Interviewer: The target is a CoA-binding domain-containing protein: MRHDSTPEVIRELLTETKVWAVVGCSPEPARDSHRVAAFLQERGFRVIPVNPTVTGQILGEDCYPDLASIPATEGVEVVDIFRRSEHAGEYVDEAIAIGAKGVWLQLGVIDGAAVARAHAAGLSAVMDRCPAIELPRIVDV

The starting antibody Fv, numbered sequentially along each chain, is: VH: QVQLVQSGAEVKKPGASVKVSCKAFGYTLAYYALHWVRQAPGQGLEWVGWILPLDGETNYAQKFQGRVTMTRDTSISTAYMELSRLRSDDTAVYYCARRDSADDALEIWGQGTMVTVSS VL: DIQMTQSPSSVSASVGDRVTIACRASESIGNYLNWYQQRPGKAPQLLIYAAKYRESGVPSRFSGSGSGTDFTLTINSLQPEDFATYYCQQNYSSHYTFGGGTKLEIK

This is the structural model for those sequences.
């Protein structure tokens, strides 16, 4: 199986963007989606949580029910997806529609067809990776 | 291909300890939370706790607090659950299960380890 | 801890029947509800996650519904391999809890 994520794309998204929407962000601190969102905040990223089951705030940020609900003035650059592989493609398509610069499919989230659509639309894409694992591997971030 | 393989059955006396192992194949143990769930003969499933193998953080059900210890050795892709001061009602099958990172459900289960506590 | 109450504790049914299993949470858990199937002598297997989504490979005759405190697993047109025990489980809290189980037996 070919890997679509390259070290260059991973570095680009982690060092040249600041505003990330986290799809599937949990309010529960022990969950991976919460821990990764908190990790990004600690590194100076603006994190916008997306979760249709949550009203109010996660990690001090207003939570939105979907990507389309995020005001365009927020300037989302990367859509980080904590959804099962069979559901990831719809969020990749929404990231394209809102004009994001990239999509990031988390560990175990694999949708090669959706990544191909993102690439065809000019977005960068990372698949089956976690920023909390990859960012420390980039010396002098 | 992703699988969890557990250590063999154990027979223990009351007051002893048991340590069950769970070896991960086909994925990196450090990257996924691992849960332990037990099932007494003829009974339902009972959650014991979880470990985050990357940093070793644990969370235990209140019932097991002070008697259970979950550890891991990422160099051999193996997690452990130790239960001390065993009682006859600790007789159960003990399962390890990997938590999915996208929805936090328990998607991959070990085959189970029977622990029998009898005098 | 969040208590999960399942009903019925057992049900007898025939191949081709429609069966409904209920699960109630002691407090609102949104859609953080999973269903597991356990065949005799086997480990549990994830069946439904997030209240309504089927795990990969699960037949379409299985469906989940509900949110908040009341949840339902429905099996349309039972097959012989569906005779098993079914557990609901909440993962709203970091302390996971399971329902007591529903044993589905052939009539």
């Amino acid at each position: 199986m070919r890997h679509d994520s390259t070290p260059e794309v991973i570095r680009e998204l982690l060092t040249e963007t600041k505003v990330w929407a986290v799809v599937g962000c949990s309010p529960e601190p022990a969950r991976d989606s919460h821990r990764v969102a908190a990790f990004l905040q600690e590194r100076g990223f603006r994190v916008i949580p997306v979760n249709p089951t949550v009203t109010g705030q996660i990690l001090g940020e207003d939570c939105y029910p979907d990507l389309a609900s995020i005001p365009a003035t927020e300037g989302v650059e990367v859509v980080d997806i904590f959804r099962r592989s069979e559901h990831a493609g719809e969020y990749v398509d929404e990231a394209i529609a809102i004009g994001a610069k990239g999509v990031w499919l988390q560990l175990g989230v694999i949708d090669g067809a959706a990544v191909a659509r993102a690439h065809a639309a000019g977005l960068s894409a990372v698949m089956d990776r976690c920023p909390a694992i990859e960012l420390p591997r980039i010396v002098d971030v | 291909q992703v699988q969890l393989v557990q250590s063999g059955a154990e027979v223990k006396k009351p007051g002893a300890s048991v340590k069950v192992s769970c070896k991960a194949f086909g994925y990196t143990l450090a990257y996924y939370a691992l849960h332990w769930v037990r099932q007494a003969p003829g009974q339902g499933l009972e959650w014991v706790g979880w470990i985050l193998p990357l940093d070793g953080e644990t969370n235990y059900a209140q019932k097991f607090q002070g008697r259970v210890t979950m550890t891991r050795d990422t160099s051999i892709s193996t997690a452990y659950m130790e239960l001390s001061r065993l009682r006859s009602d600790d007789t159960a099958v003990y399962y390890c299960a990997r938590r999915d990172s996208a929805d936090d459900a328990l998607e991959i289960w070990g085959q189970g380890t029977m622990v029998t506590v009898s005098s | 801890d969040i208590q999960m109450t399942q009903s019925p504790s057992s049900v007898s049914a025939s191949v081709g029947d429609r069966v409904t299993i209920a699960c109630r949470a002691s407090e609102s858990i949104g859609n953080y509800l999973n269903w597991y199937q356990q065949r005799p002598g086997k480990a549990p297997q994830l069946l439904i996650y997030a209240a309504k989504y089927r795990e990969s490979g699960v037949p379409s005759r299985f469906s989940g519904s509900g949110s908040g405190t009341d949840f339902t697993l429905t099996i349309n047109s039972l097959q012989p391999e569906d005779f098993a025990t079914y557990y609901c489980q909440q993962n709203y809290s970091s302390h996971y809890t399971f329902g007591g189980g529903t044993k589905l037996e052939i009539k």

Designer: Every structure and binding outcome here is a computed prediction rather than a measurement.

Interviewer: With H: and L: marking the antibody's heavy and light chains, and target residues unprefixed, what does H:Asp104Gly with L:Tyr53Thr do?

Designer: Predicted binding is reduced. In the parent sequence, H:Asp104 in CDR-H3 forms a salt bridge with Arg31, though it lies near the like-charged Asp32, and L:Tyr53 in CDR-L2 rests against His87. Smaller side chains may give up those contacts, but the candidate cannot be placed reliably on the target, and neither mutation can be blamed alone.

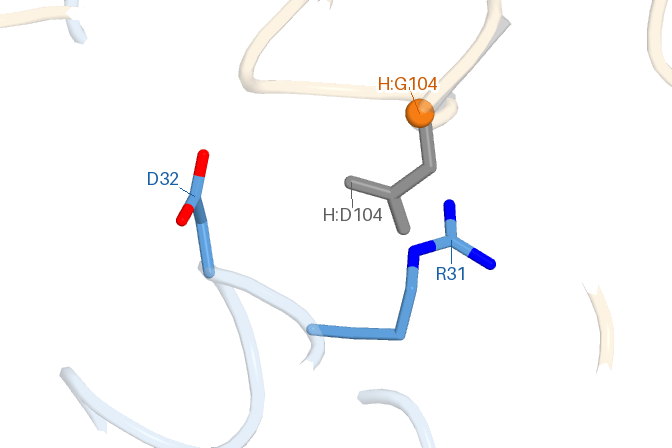
H:Asp104Gly is shown with the old side chain in gray, the new residue in orange, and the target's Arg31 and Asp32 in blue. The close-ups each come from a single predicted structure, whose polar contacts are dashed; the description keeps to bonds found in a majority of the models.

Interviewer: What about H:Ala102Pro, in CDR-H3?

Designer: It is computed to be unfavorable. The alanine sits against Arg83. Proline restricts the backbone and might distort the loop, although the modeled complex is too uncertain to show that.

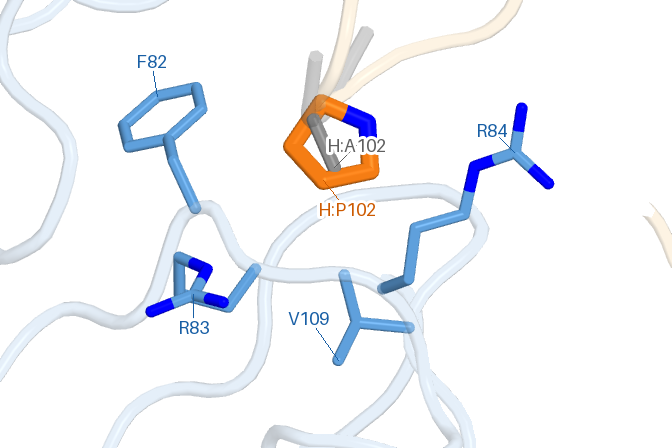
H:Ala102Pro is shown with the target's Phe82, Arg83, Arg84 and Val109.

Interviewer: And next door, H:Asp103Glu?

Designer: Predicted binding is greatly improved, and this becomes the parent sequence. The aspartate forms a salt bridge with Arg84. Glutamate still lies against Arg84 but pairs its charge with Arg83, and it makes a backbone hydrogen bond with Arg31, while L:Asn91 loses its packing on Arg31. The extra methylene probably lets the acid settle better among these loop arginines.

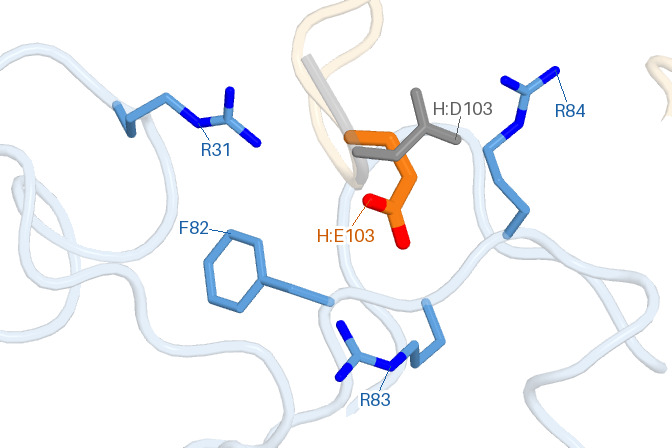
H:Asp103Glu appears with the target's Arg31, Phe82, Arg83 and Arg84.

Interviewer: How does H:Arg99Tyr, in the same loop, fare?

Designer: It is expected to reduce affinity sharply. The arginine forms a salt bridge with Asp32, on a target helix, and neutral tyrosine cannot supply that charge. This is a likely cause, but there is no trustworthy placement of the candidate to confirm it.

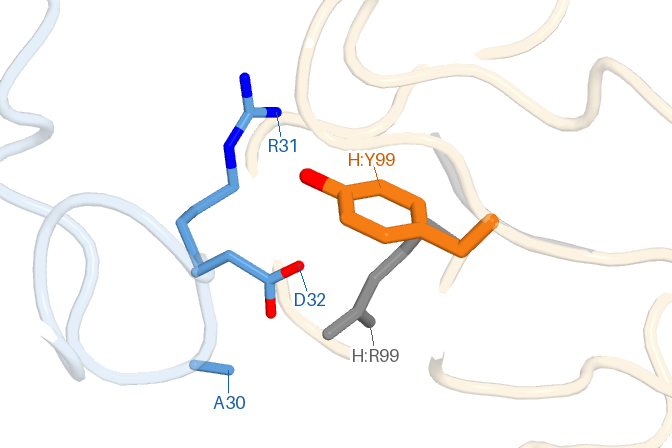
H:Arg99Tyr is overlaid on the parent sequence's pose, beside the target's Ala30, Arg31 and Asp32.

Interviewer: What happens with H:Ser101Val, also in CDR-H3?

Designer: The mutation is computed to be favorable and is carried forward. Serine only grazes Asp32, Phe82 and Leu107, whereas valine packs against them. A branched, nonpolar side chain plausibly suits the hydrophobic surface of Phe82 and Leu107, enough to outweigh a lost hydrogen bond from H:Tyr32 to the Gly108 backbone.

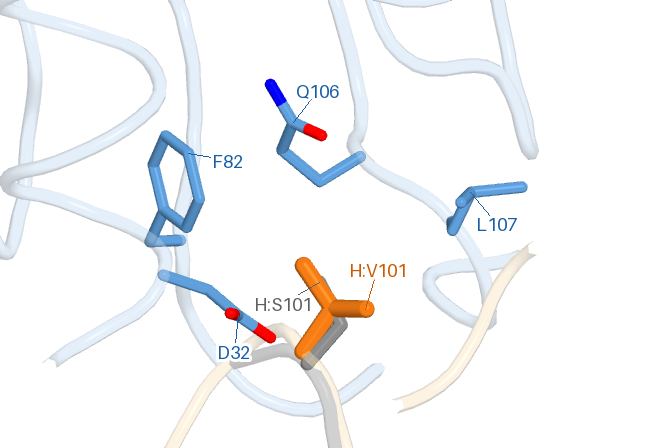
H:Ser101Val is drawn with the target's Asp32, Phe82, Gln106 and Leu107.

Interviewer: Suppose H:Ala105Val in CDR-H3 is paired with L:Gly30Ile in CDR-L1?

Designer: Together they are expected to enhance affinity, so both join the parent sequence. Neither original residue touches the target consistently. Now L:Ile30 leans on Thr53 and H:Val105 brushes Arg84. Meanwhile, H:Asp100 stops packing against Arg84, and L:Glu55 comes near the similarly charged Glu86. Added nonpolar contact may explain the gain, but each mutation's share is unknown.

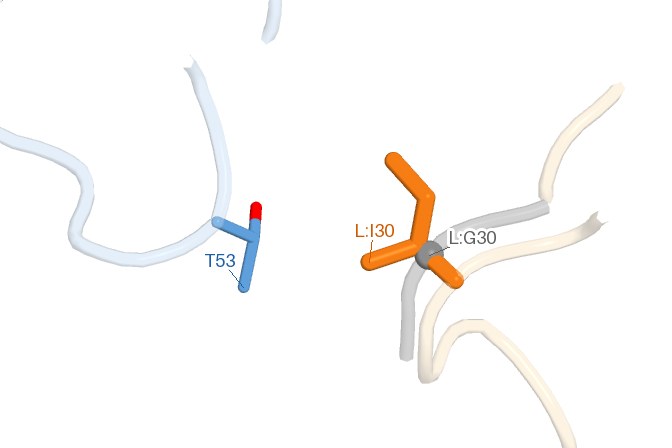
L:Gly30Ile is shown beside the target's Thr53.

Interviewer: What does H:Val105His do from there?

Designer: Predicted binding is reduced, so valine stays. Where valine makes only glancing contact, histidine packs against Arg84 and hydrogen bonds to it. H:Asp100 also regains its packing on that arginine, while H:Ala102 loses its own. These contacts do not readily explain the result.

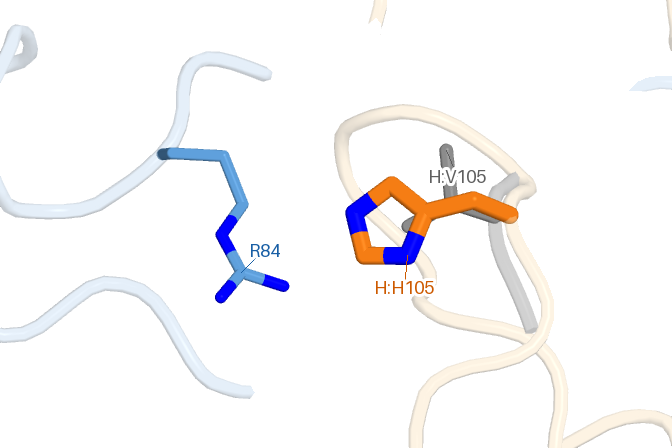
H:Val105His is shown beside the target's Arg84.

Interviewer: How about H:Val101Pro together with H:Asp104Gly?

Designer: That candidate is computed to be unfavorable. Proline keeps valine's contact with Asp32 but loses Phe82 and Leu107. Glycine hardly reaches Arg31, giving up the aspartate's salt bridge there and its hydrogen bond to the Asp32 backbone. New packing of H:Asp100 on Arg84 and a hydrogen bond from L:Tyr32 to Thr53 apparently fail to cover the combined losses.

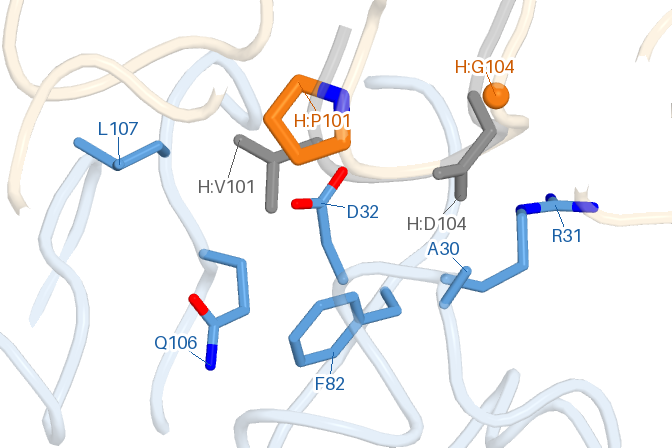
H:Val101Pro and H:Asp104Gly appear with target residues including Arg31, Asp32, Phe82 and Leu107.

Interviewer: What does H:Ala102Pro do in the current parent sequence?

Designer: It is again expected to reduce affinity. Proline retains alanine's contacts with Phe82, Arg83 and Arg84 and adds Val109, but neighboring H:Val101 loses its packing against Asp32. One reading is that the rigid ring shifts the loop at a cost greater than the extra contact repays.

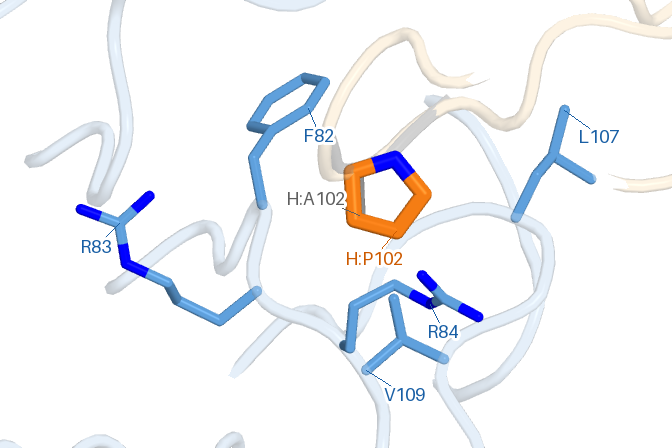
H:Ala102Pro is drawn with the target's Phe82, Arg83, Arg84, Leu107 and Val109.

Interviewer: And H:Asp104Gly with H:Glu107Asp, both in CDR-H3?

Designer: Predicted binding is essentially unchanged, and the parent sequence stays. Either acid at H:107 forms a salt bridge with Arg84. Glycine again gives up the bonds to Arg31 and the Asp32 backbone, but it also removes a negative charge close to Asp32. Those effects may roughly cancel, although the second mutation could contribute too.

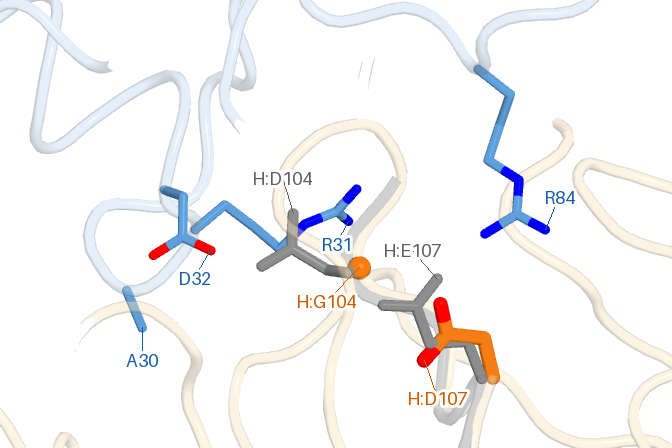
H:Asp104Gly and H:Glu107Asp are shown with the target's Ala30, Arg31, Asp32 and Arg84.

Interviewer: In CDR-H1, what comes of H:Tyr31Leu with H:Tyr32Trp?

Designer: This pair is computed to be unfavorable. H:Tyr31 lies against Leu107 and Ile133 and hydrogen bonds to Arg137, while leucine, shorter and lacking a hydroxyl, keeps only Ile133. Tryptophan at H:32 contacts Leu107 as tyrosine does. Elsewhere, H:Arg99 loses a hydrogen bond to the Ala30 backbone. The lost contacts could account for the decline, but the two mutations are not separated.

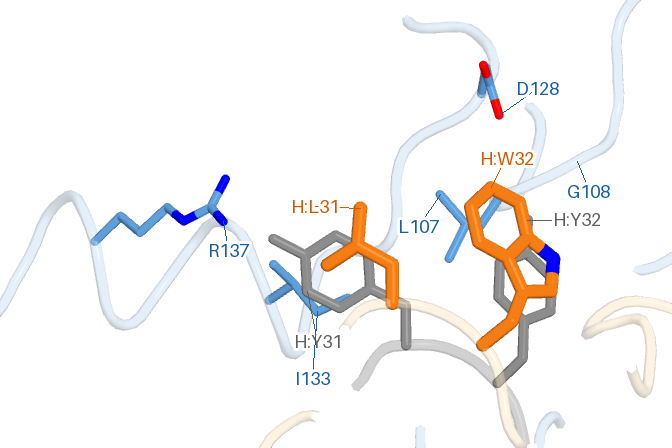
H:Tyr31Leu and H:Tyr32Trp appear with target residues including Leu107, Ile133 and Arg137.

Interviewer: What if H:Asp104Gly comes with L:Tyr32Glu, in CDR-L1?

Designer: Predicted binding is improved, and both mutations enter the parent sequence. H:104 loses its salt bridge to Arg31, but L:Glu32 forms one where tyrosine offers only packing. H:Tyr32 also regains its hydrogen bond to the Gly108 backbone, and H:Asp55 gains a salt bridge with Arg35. Plausibly, the pair keeps an acidic partner for Arg31 while relieving repulsion with Asp32. No candidate shows what either does alone.

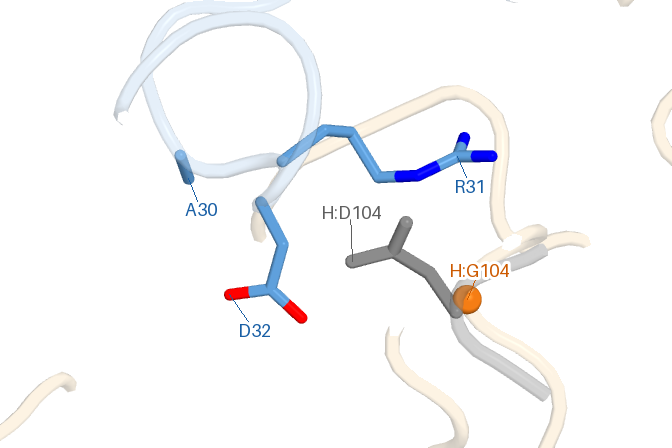
H:Asp104Gly is drawn with the target's Ala30, Arg31 and Asp32.

Interviewer: How does L:Ser93Asn, in CDR-L3, compare?

Designer: It is computed to be about neutral and is not kept. Both small polar residues only skim Glu28, which suggests a peripheral position. L:Glu55 is no longer close to Glu86, with no evident benefit.

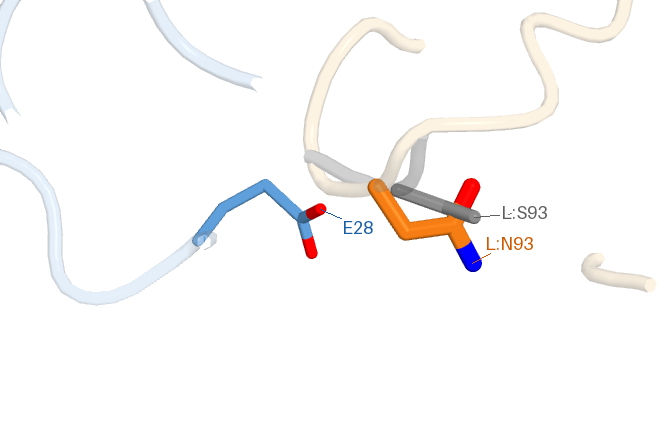
L:Ser93Asn is shown beside the target's Glu28.

Interviewer: And L:Tyr53Thr with L:Arg54Lys, in CDR-L2?

Designer: Expected affinity stays about level, so neither is adopted. Threonine preserves the packing against His87. Lysine, like arginine, lightly touches Glu86, and it also grazes His87. H:Val105 gains packing on Arg84, while H:Leu52 and H:Asp55 lose their contacts with Arg35 and L:Tyr49 loses its hydrogen bond to Glu86. The contacts leave it unclear why those losses cost so little.

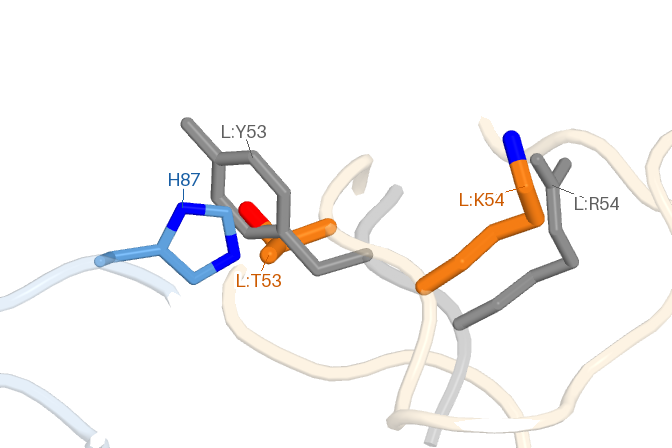
L:Tyr53Thr and L:Arg54Lys are shown with the target's His87.

Interviewer: Which candidate ranks highest overall?

Designer: It is the one carrying H:Ser101Val, H:Asp103Glu, H:Asp104Gly, H:Ala105Val, L:Gly30Ile and L:Tyr32Glu. Its predicted binding is greatly improved over the start, and its interface is modeled with confidence.

Its sequence is: VH: QVQLVQSGAEVKKPGASVKVSCKAFGYTLAYYALHWVRQAPGQGLEWVGWILPLDGETNYAQKFQGRVTMTRDTSISTAYMELSRLRSDDTAVYYCARRDVAEGVLEIWGQGTMVTVSS VL: DIQMTQSPSSVSASVGDRVTIACRASESIINELNWYQQRPGKAPQLLIYAAKYRESGVPSRFSGSGSGTDFTLTINSLQPEDFATYYCQQNYSSHYTFGGGTKLEIK

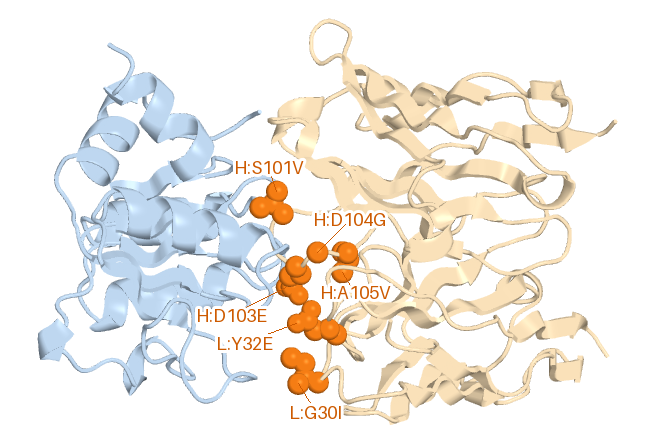
The whole final complex is shown with the target in pale blue, the antibody in pale orange, and side chains that differ from the start as orange spheres.

Interviewer: So what does this target want from a binder?

Designer: The predictions favor well-placed acids facing its arginines, with CDR-H3 at the center. H:Glu103, much preferred to aspartate, pairs with Arg83. H:Asp100, H:Glu107 and L:Glu55 meet Arg84, H:Asp55 and H:Glu57 meet Arg35, and L:Glu32 meets Arg31 in combination with glycine at H:104. The target's Asp32 calls for the opposite charge, supplied by H:Arg99.

They also favor compact nonpolar side chains, H:Val101 and H:Ala102, around Phe82, and L:Ile30 on Thr53 together with H:Val105. Tyrosines at H:31, H:32 and framework position L:49 add hydrogen bonds, with H:Tyr31 also covering Leu107 and Ile133.

They disfavor tyrosine at H:99, proline at H:102 and histidine at H:105, as well as the combinations that put proline at H:101 or replace both H:Tyr31 and H:Tyr32. Extra contacts alone do not ensure better predicted binding, so each charge or added bulk is best judged along with its effect on its neighbors.